Swapping side chains on a minibinder for a MaoC-like protein

The target is a MaoC-like domain-containing protein from Alphaproteobacteria, and the sequence shown may be one domain of it.

Target sequence: MNAVTADRRHFEDLVVGETINLGSTLVTKEMIISFAREFDPFPFHLDEAAAKRSLLGGLASSGWQTAALTLRLLGDSFLSKIASAGGLGFSDLKWKKPVMKGDTIWATATIAELRRSRHHPNWGIVSIDLDVKNQNGQPVMSMRLANLVETRSPEDGMQAQPEQPYDVEQGGAA

Starting minibinder, 72 residues: SDEKKREKALQDMKNIAEALKKVKKKKKKNGGDDEDADEAIKKLLKAIFDLAKKYGLDEEANQLFEEVASSN

In silico complex, binder last:
């Protein structure tokens, strides 16, 4: 269990504004087709000739594949190095430009917000802005992702607050 | 020394960025569908960011990437 057994950065060790270089990945034809067969089987993700006739102009990765590859980069470079306790979701996902066969994407994470959970005094919540570009520096995707992170200690004097009738705070039970 | 190693890493990153510009230019001249160029671009970018991570040169890597991106 990586989150409970390693000496990792905890909530108190994180700093708003910190930027992390997540690295890059090459998006090959084989990757595009394999993902599309499983998850997003449109002709412009499966058939290069059909894709060339489409508005995309060539074989393109599913936007969901771009998100999945970005999550892998985030996991390897950041989430595995903090006391992560699970994902809470994302917001403001934008696919800004198609990722084409042969593109290399690379990603940056910025810690946008930090707050302690109102329901779980031993957990905090990190909000992370993800920005993804291709090899030509063109933005291809952005989103804000929220993740639970363990605290080293509960905040002194903190009392549990009543849940709102609709959960506007992402309080994950993992 | 660590200062000497960091200076060499920065020079290596600059040399790799120049190679990257050349591969991107060659790929464009070949009509944009060049799997060998794609693999080379991936490896050169990874090399820059690996050196940057190891020697604390992330800001310099970002500057070099922006320079490479604008070379189209």
């Amino acid at each position: 269990m990586n989150a409970v057994t390693a000496d990792r950065r905890h909530f108190e060790d994180l700093v708003v504004g910190e930027t992390i270089n997540l690295g890059s990945t090459l998006v090959t034809k084989e990757m595009i087709i394999s993902f599309a067969r499983e998850f997003d089987p449109f002709p412009f993700h499966l058939d290069e000739a059909a894709a060339k006739r489409s508005l995309l102009g060539g074989l393109a990765s599913s936007g969901w594949q771009t998100a999945a590859l970005t999550l892998r980069l985030l996991g390897d470079s950041f989430l595995s190095k903090i006391a992560s306790a699970g994902g809470l979701g994302f917001s403001d996902l934008k696919w800004k430009k198609p990722v084409m066969k042969g593109d290399t994407i690379w990603a940056t994470a910025t810690i946008a917000e930090l707050r302690r959970s109102r329901h779980h005094p031993n957990w905090g919540i990190v909000s992370i802005d993800l920005d993804v570009k291709n090899q030509n520096g063109q933005p291809v995707m952005s989103m804000r992702l929220a993740n639970l992170v363990e605290t080293r200690s509960p905040e002194d004097g903190m009392q549990a607050q009543p849940e709102q009738p609709y959960d506007v705070e992402q309080g994950g039970a993992a | 020394s660590d200062e000497k190693k960091r200076e060499k890493a920065l020079q290596d990153m600059k040399n790799i960025a120049e190679a990257l510009k050349k591969v991107k230019k060659k790929k464009k001249k070949n009509g944009g569908d060049d799997e060998d160029a794609d693999e080379a671009i991936k490896k050169l970018l990874k090399a820059i960011f690996d050196l940057a991570k190891k020697y604390g040169l992330d800001e310099e890597a970002n500057q070099l990437f922006e320079e490479v991106a604008s070379s189209n």

Every structure and every binding outcome below is computed; none has been measured.

1. Round 1 begins on the binder's second helix. Describe the binding consequence of the Lys42→Arg variant.

Prediction: None. The variant is expected to bind about as well as the starting design, so the parent sequence stays as it is. The model finds no settled placement for the starting design, which leaves no earlier contacts at Lys42 to compare. With Arg42 in place, the side chain is modelled against Leu26 of the target. Arginine keeps lysine's positive charge, and a charged group probably gains little from a greasy neighbor like leucine.

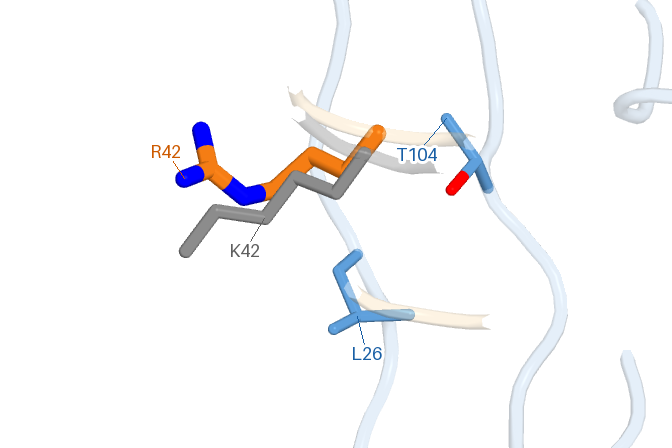
Lys42→Arg on the binder, with the old side chain in gray, the new one in orange and the target's Leu26 and Thr104 in blue. Only one of the repeated predictions is pictured each time, with dashes for its possible hydrogen bonds; the discussion ignores those that don't recur across predictions.

2. Round 2 moves to the first helix. Would Lys24→Leu tighten or loosen the grip on the target?

Prediction: Tighten it. The variant is predicted to bind better than the starting design, and Leu24 is carried forward in the new parent sequence. The lysine had no reliable modelled contact, since the start lacks a settled placement. The leucine is placed against the target's Gln135. A likely reason is that an uncharged, greasy side chain is easier to bury than a charged lysine, even when its neighbor is polar.

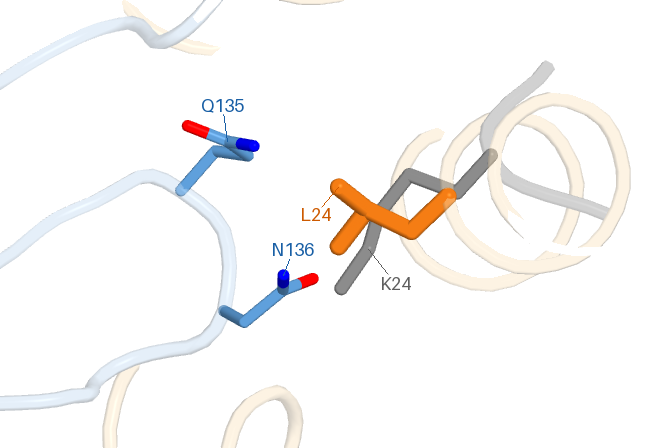
Lys24→Leu on the binder, shown with Gln135 and Asn136 of the target.

3. Round 3 returns to helix 2. What happens to affinity for the target when Asp38→Asn is introduced into the binder?

Prediction: Affinity rises. The gain is a plain one, and Asn38 joins the parent sequence. The contacts themselves look unchanged: both the aspartate and the asparagine sit against Leu26 and Gly102 of the target. What differs is charge. The two side chains are nearly the same size, but asparagine is neutral, and shedding a negative charge beside a leucine and a glycine plausibly lowers the cost of burying this position.

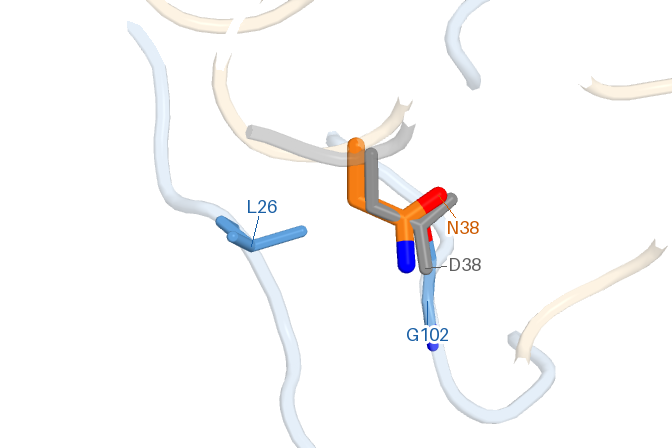
Asp38→Asn on the binder, shown with Leu26 and Gly102 of the target.

4. Round 4 stays on helix 2. Would Ile41→Leu help or hurt the interaction with the target?

Prediction: Hurt. The predicted loss is large, and Ile41 stays in the parent sequence. The isoleucine rests against the target's Gln135. With leucine there, the model no longer settles on a way to dock the binder, so no new contacts can be read. The two side chains are equally greasy and equal in size, differing only in where they branch. Shape is therefore the likeliest issue, though the contacts alone can't prove it.

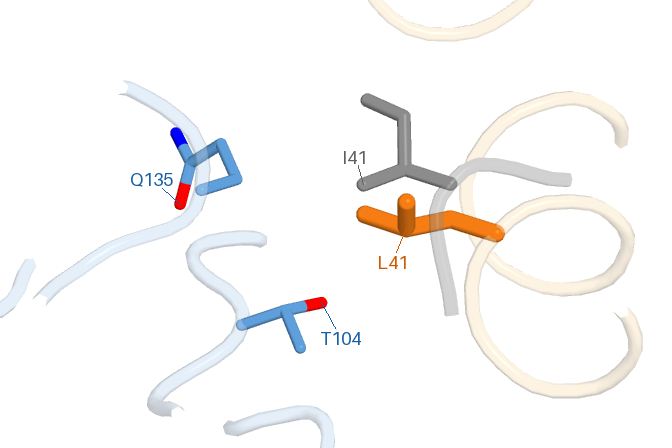
Ile41→Leu on the binder, shown with Thr104 and Gln135 of the target.

5. Round 5 revisits helix 1, at the leucine introduced earlier. Is Leu24→Phe an upgrade over the running best for binding?

Prediction: No, it's a downgrade. The variant is expected to bind far worse, so Leu24 remains. In the parent sequence this leucine lies against the target's Gln135; with phenylalanine, the confident placement disappears. Both residues are greasy, so removing lysine's charge can't be the whole story at this position. The bulk of the aromatic ring is a plausible culprit, which suggests that the space beside Gln135 is limited.

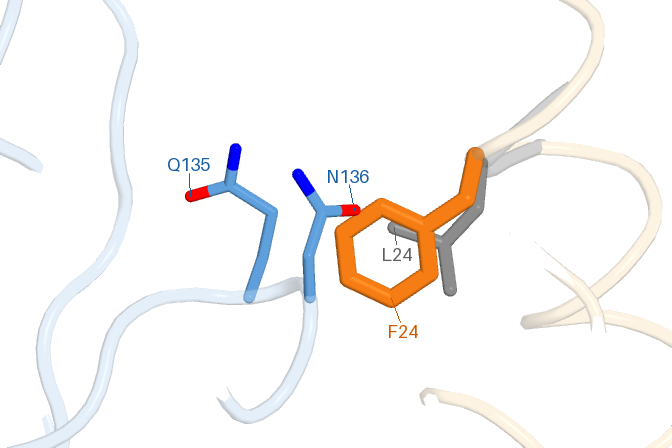
Leu24→Phe on the binder, with the variant laid onto the earlier design's pose beside Gln135 and Asn136 of the target.

6. Round 6 tests the asparagine gained on helix 2. Describe the binding consequence of the Asn38→Thr variant.

Prediction: Decline. It is a steep one, and the parent sequence keeps Asn38. The asparagine sits against the target's Leu26 and Gly102, while the threonine variant has no dependable modelled placement at all. Threonine is uncharged too, so neutrality by itself doesn't satisfy this spot. Threonine is also smaller and lacks asparagine's amide group, and either difference could matter. The modelled contacts don't separate the two.

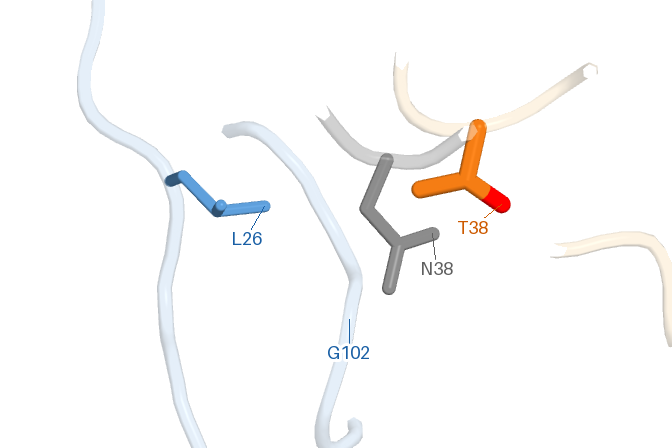
Asn38→Thr on the binder, shown with Leu26 and Gly102 of the target.

7. Round 7 turns to the third helix. Would Asn62→Pro tighten or loosen the grip on the target?

Prediction: Loosen it. The predicted drop is large, and Asn62 is retained. This asparagine has only a marginal contact with the target's Asn21 and Trp106, so the loss of its own side chain seems too small to explain the result. The proline variant has no settled placement. Proline fits poorly within a helix, so the damage more likely comes through the binder's own fold than through a missing contact.

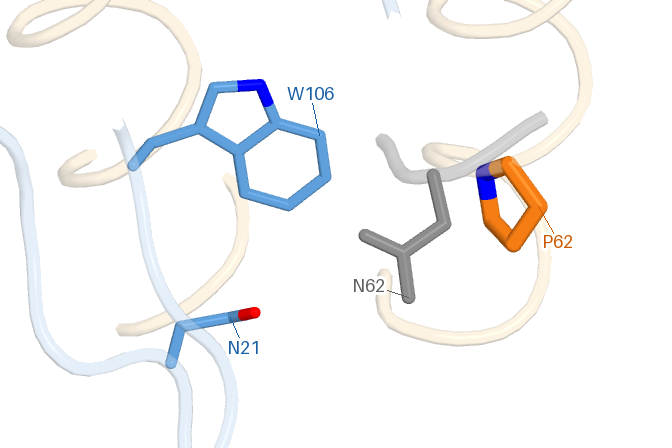
Asn62→Pro on the binder, with the variant laid onto the earlier design's pose beside Asn21 and Trp106 of the target.

8. Round 8 goes back to position 41 on helix 2. What happens to affinity for the target when Ile41→Tyr is introduced into the binder?

Prediction: Affinity falls. The fall is large, and Ile41 stays once more. The isoleucine's modelled contact is with the target's Gln135, and the tyrosine variant gives no trustworthy docking. Tyrosine is bigger than isoleucine and carries a polar hydroxyl, so either size or polarity could be to blame. Since leucine, a greasy residue of the same size as isoleucine, also fails here, the position appears to be particular about shape as well.

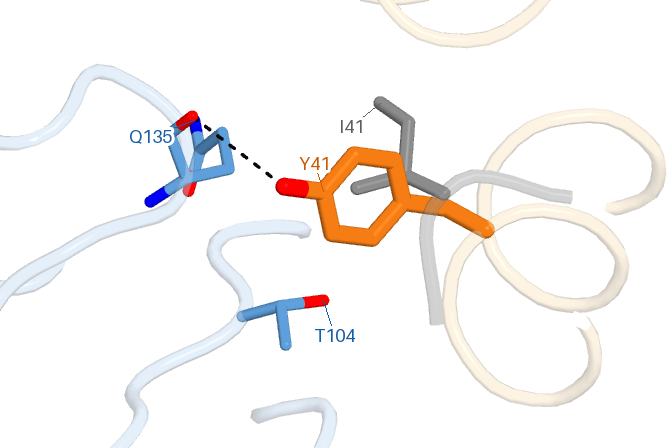
Ile41→Tyr on the binder, shown with Thr104 and Gln135 of the target.

9. Round 9 looks at helix 3. Would Phe65→Met help or hurt the interaction with the target?

Prediction: Help. Binding is predicted to improve, and Met65 enters the parent sequence. The contacts don't readily explain why. The phenylalanine lies against Trp106, Gln135 and Gly137 of the target, whereas the methionine keeps only Trp106. Elsewhere, the binder's Asn72 gains a hydrogen bond to the target's Asn136, while its Asp58 loses one to the target's Asn21. Perhaps a slimmer, more flexible greasy side chain suits the broad face of the tryptophan better, but that is a guess.

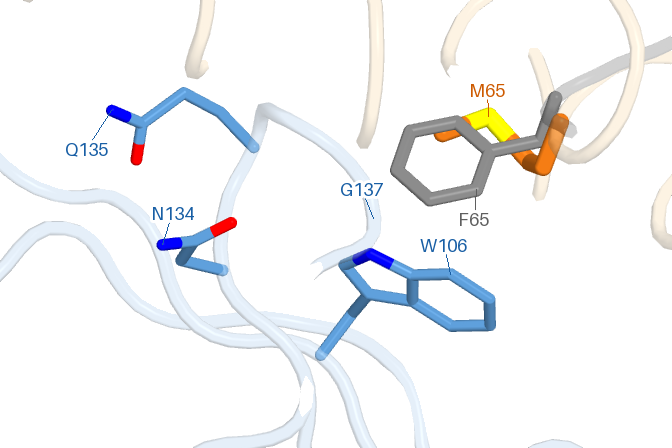
Phe65→Met on the binder, shown with Trp106, Asn134, Gln135 and Gly137 of the target.

10. Round 10 comes back to position 42 on helix 2. Is Lys42→His an upgrade over the running best for binding?

Prediction: Yes, it's an upgrade. The variant is predicted to bind better, and His42 is carried forward. The lysine rests against the target's Leu26; the histidine touches both Leu26 and Thr25. Around it, the binder's Asp58 regains its hydrogen bond to the target's Asn21, while Lys27 loses one to the backbone of Gly102 and Asn72 loses one to Asn136. Histidine is more compact than lysine and usually less charged, which may suit this leucine and threonine. Arginine, tried on the starting design, kept the full charge and brought no gain.

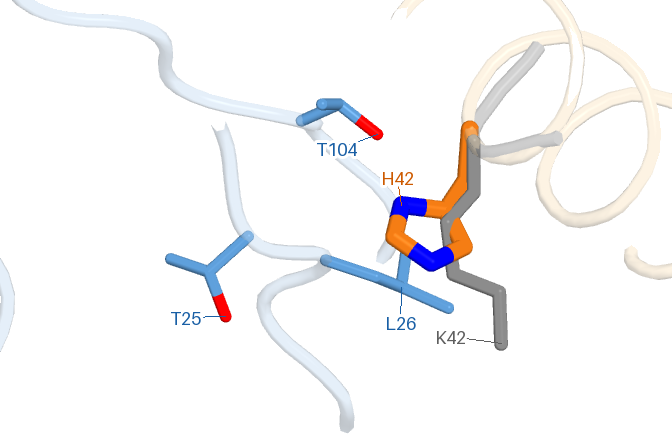
Lys42→His on the binder, shown with Thr25, Leu26 and Thr104 of the target.

11. Round 11 visits helix 1. Describe the binding consequence of the Asn15→Lys variant.

Prediction: None. Predicted binding is about level with the parent sequence, which keeps Asn15. Neither the asparagine nor the lysine makes a steady contact with the target. Adding a positive charge here therefore has little to act on, and an even result is what one would expect from a position off the interface.

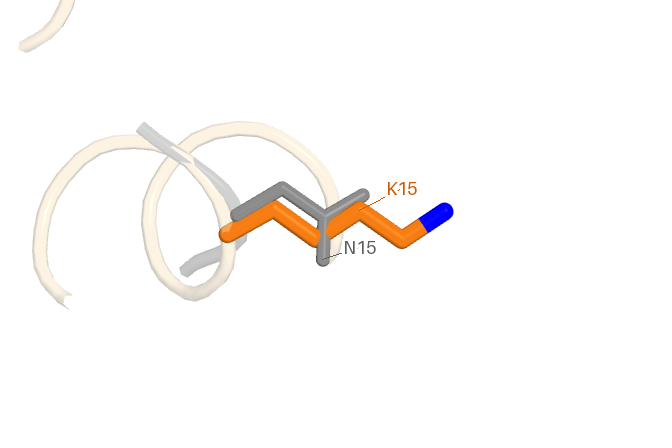
Asn15→Lys on the binder, where no target residue is close enough to be drawn.

12. Round 12 is on helix 2. Would Ala47→Gly tighten or loosen the grip on the target?

Prediction: Neither, likely. The modelled binding is about the same, and Ala47 stays. No steady target contact exists here before or after the swap. Glycine generally makes a helix less stable than alanine does, but any such cost doesn't show up in the predicted binding.

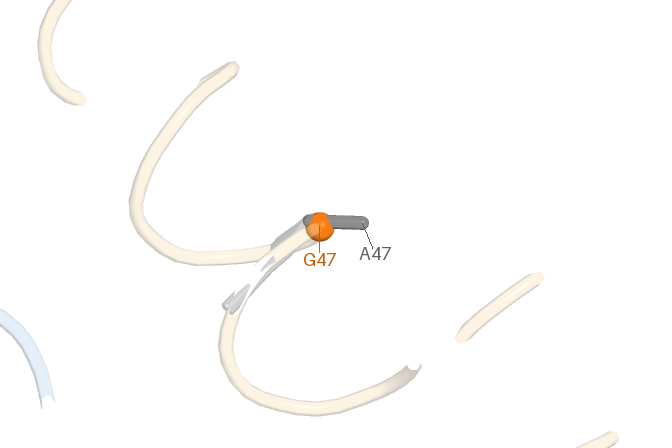
Ala47→Gly on the binder, where no target residue is close enough to be drawn.

13. Round 13 returns to helix 3 and the methionine at position 65. What happens to affinity for the target when Met65→Arg is introduced into the binder?

Prediction: Affinity falls. The decline is plain, though not among the steepest, and Met65 remains. Arg65 still lies against the target's Trp106 and even adds a hydrogen bond to Thr108. Other parts of the interface shift: Leu45 now reaches Trp106, but Phe49 loses its backbone hydrogen bond to Asn21, and Lys53 gives up its hydrogen bond to Ser77 and ends up near the like-charged Lys81 of the target. One new bond probably doesn't repay those losses.

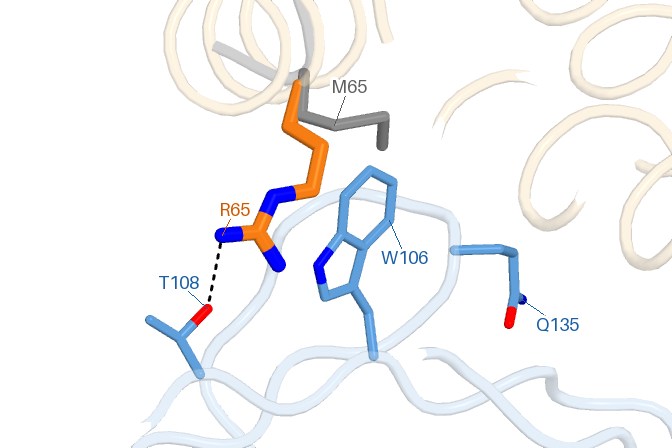
Met65→Arg on the binder, shown with Trp106, Thr108 and Gln135 of the target.

14. Round 14 moves to helix 2. Would Phe49→Tyr help or hurt the interaction with the target?

Prediction: Hurt. The predicted loss is large, and Phe49 is kept. Both aromatic side chains sit against Asn21 and Trp106 of the target, and the tyrosine variant also brings the binder's Leu45 against Trp106. What vanishes is the hydrogen bond from the backbone of residue 49 to Asn21. The only chemical addition is a polar hydroxyl, which seems poorly tolerated here, although the contacts hardly account for so large a drop.

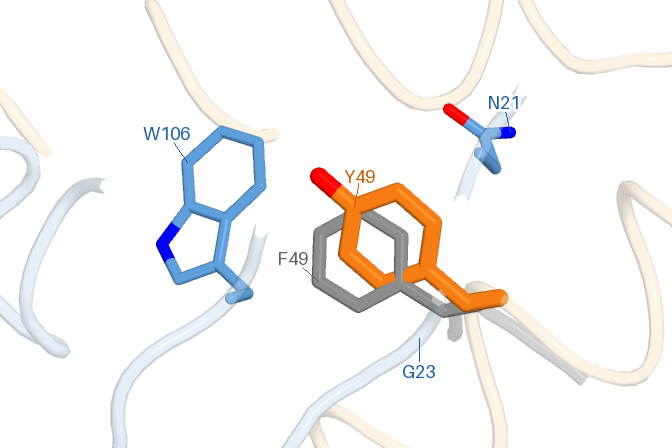
Phe49→Tyr on the binder, shown with Asn21, Gly23 and Trp106 of the target.

15. Round 15 tries helix 1 again. Is Gln11→Lys an upgrade over the running best for binding?

Prediction: No, it's a sideways move. The variant is expected to bind about as well as the parent sequence, and Gln11 stays. Neither side chain has a steady contact with the target, so exchanging a neutral polar residue for a charged one probably changes nothing that the target can feel.

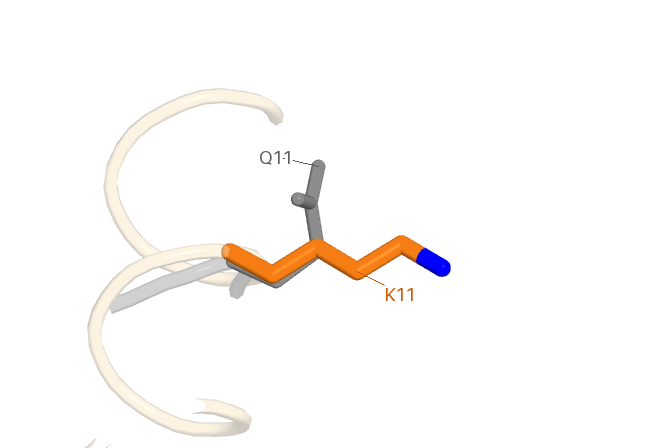
Gln11→Lys on the binder, where no target residue is close enough to be drawn.

16. Round 16 lands late in helix 3. Describe the binding consequence of the Ser70→Ala variant.

Prediction: None. Predicted binding is about unchanged, and Ser70 stays in the parent sequence. Serine and alanine alike lack a steady target contact. Removing a small hydroxyl that faces no partner on the target would be expected to matter little.

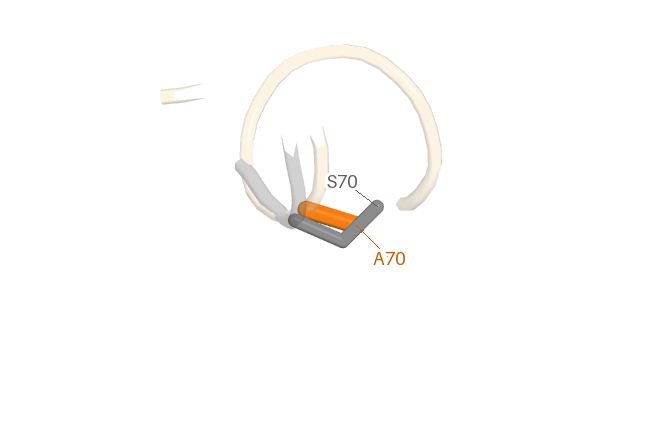
Ser70→Ala on the binder, where no target residue is close enough to be drawn.

The best design is therefore the parent sequence set in round 10, which carries Leu24, Asn38, His42 and Met65. It is predicted to bind far better than the starting design, and its modelled placement is now confident.

Final design: SDEKKREKALQDMKNIAEALKKVLKKKKKNGGDDEDANEAIHKLLKAIFDLAKKYGLDEEANQLMEEVASSN

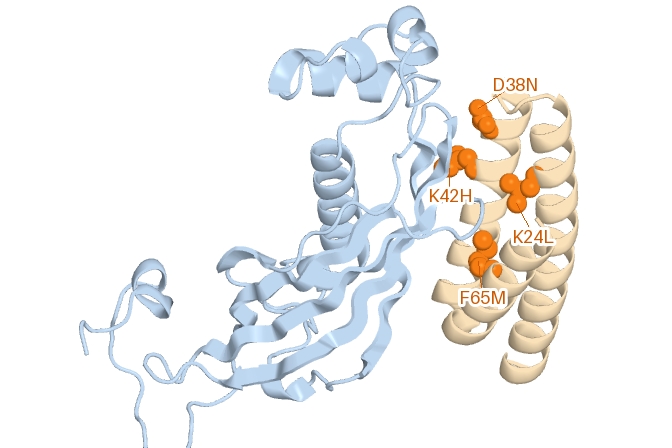
The whole final complex, with the target in pale blue, the binder in pale orange and the side chains that differ from the start as orange spheres.

What does this target want from a binder? The predictions favor an interface carried mostly by helix 2, with support from helices 1 and 3. Beside the target's Gln135, they favor greasy side chains of modest size: leucine at position 24, where phenylalanine fails, and isoleucine at 41, where leucine and tyrosine both fail. Near Leu26 and Gly102, position 38 does best with asparagine; aspartate is weaker and threonine much worse. Position 42 favors histidine against Thr25 and Leu26.

Around the target's Trp106, the predictions favor phenylalanine at 49, without an added hydroxyl, and methionine at 65 over either phenylalanine or arginine, though the reason for methionine's edge is unclear. Polar partners matter too. In the final model, Asp58 and the backbone of Phe49 bond to Asn21, Lys53 bonds to Ser77, and Asp33 pairs with Lys101 despite lying near the like-charged Glu48. Asp33, Lys53 and Asp58 were never swapped, so their importance is inferred from the model alone.

The things to avoid are proline within helix 3, extra bulk at 24, and any casual change at 41. Positions 11, 15, 47 and 70 look indifferent to the single swap tried at each, so they offer little leverage on predicted binding.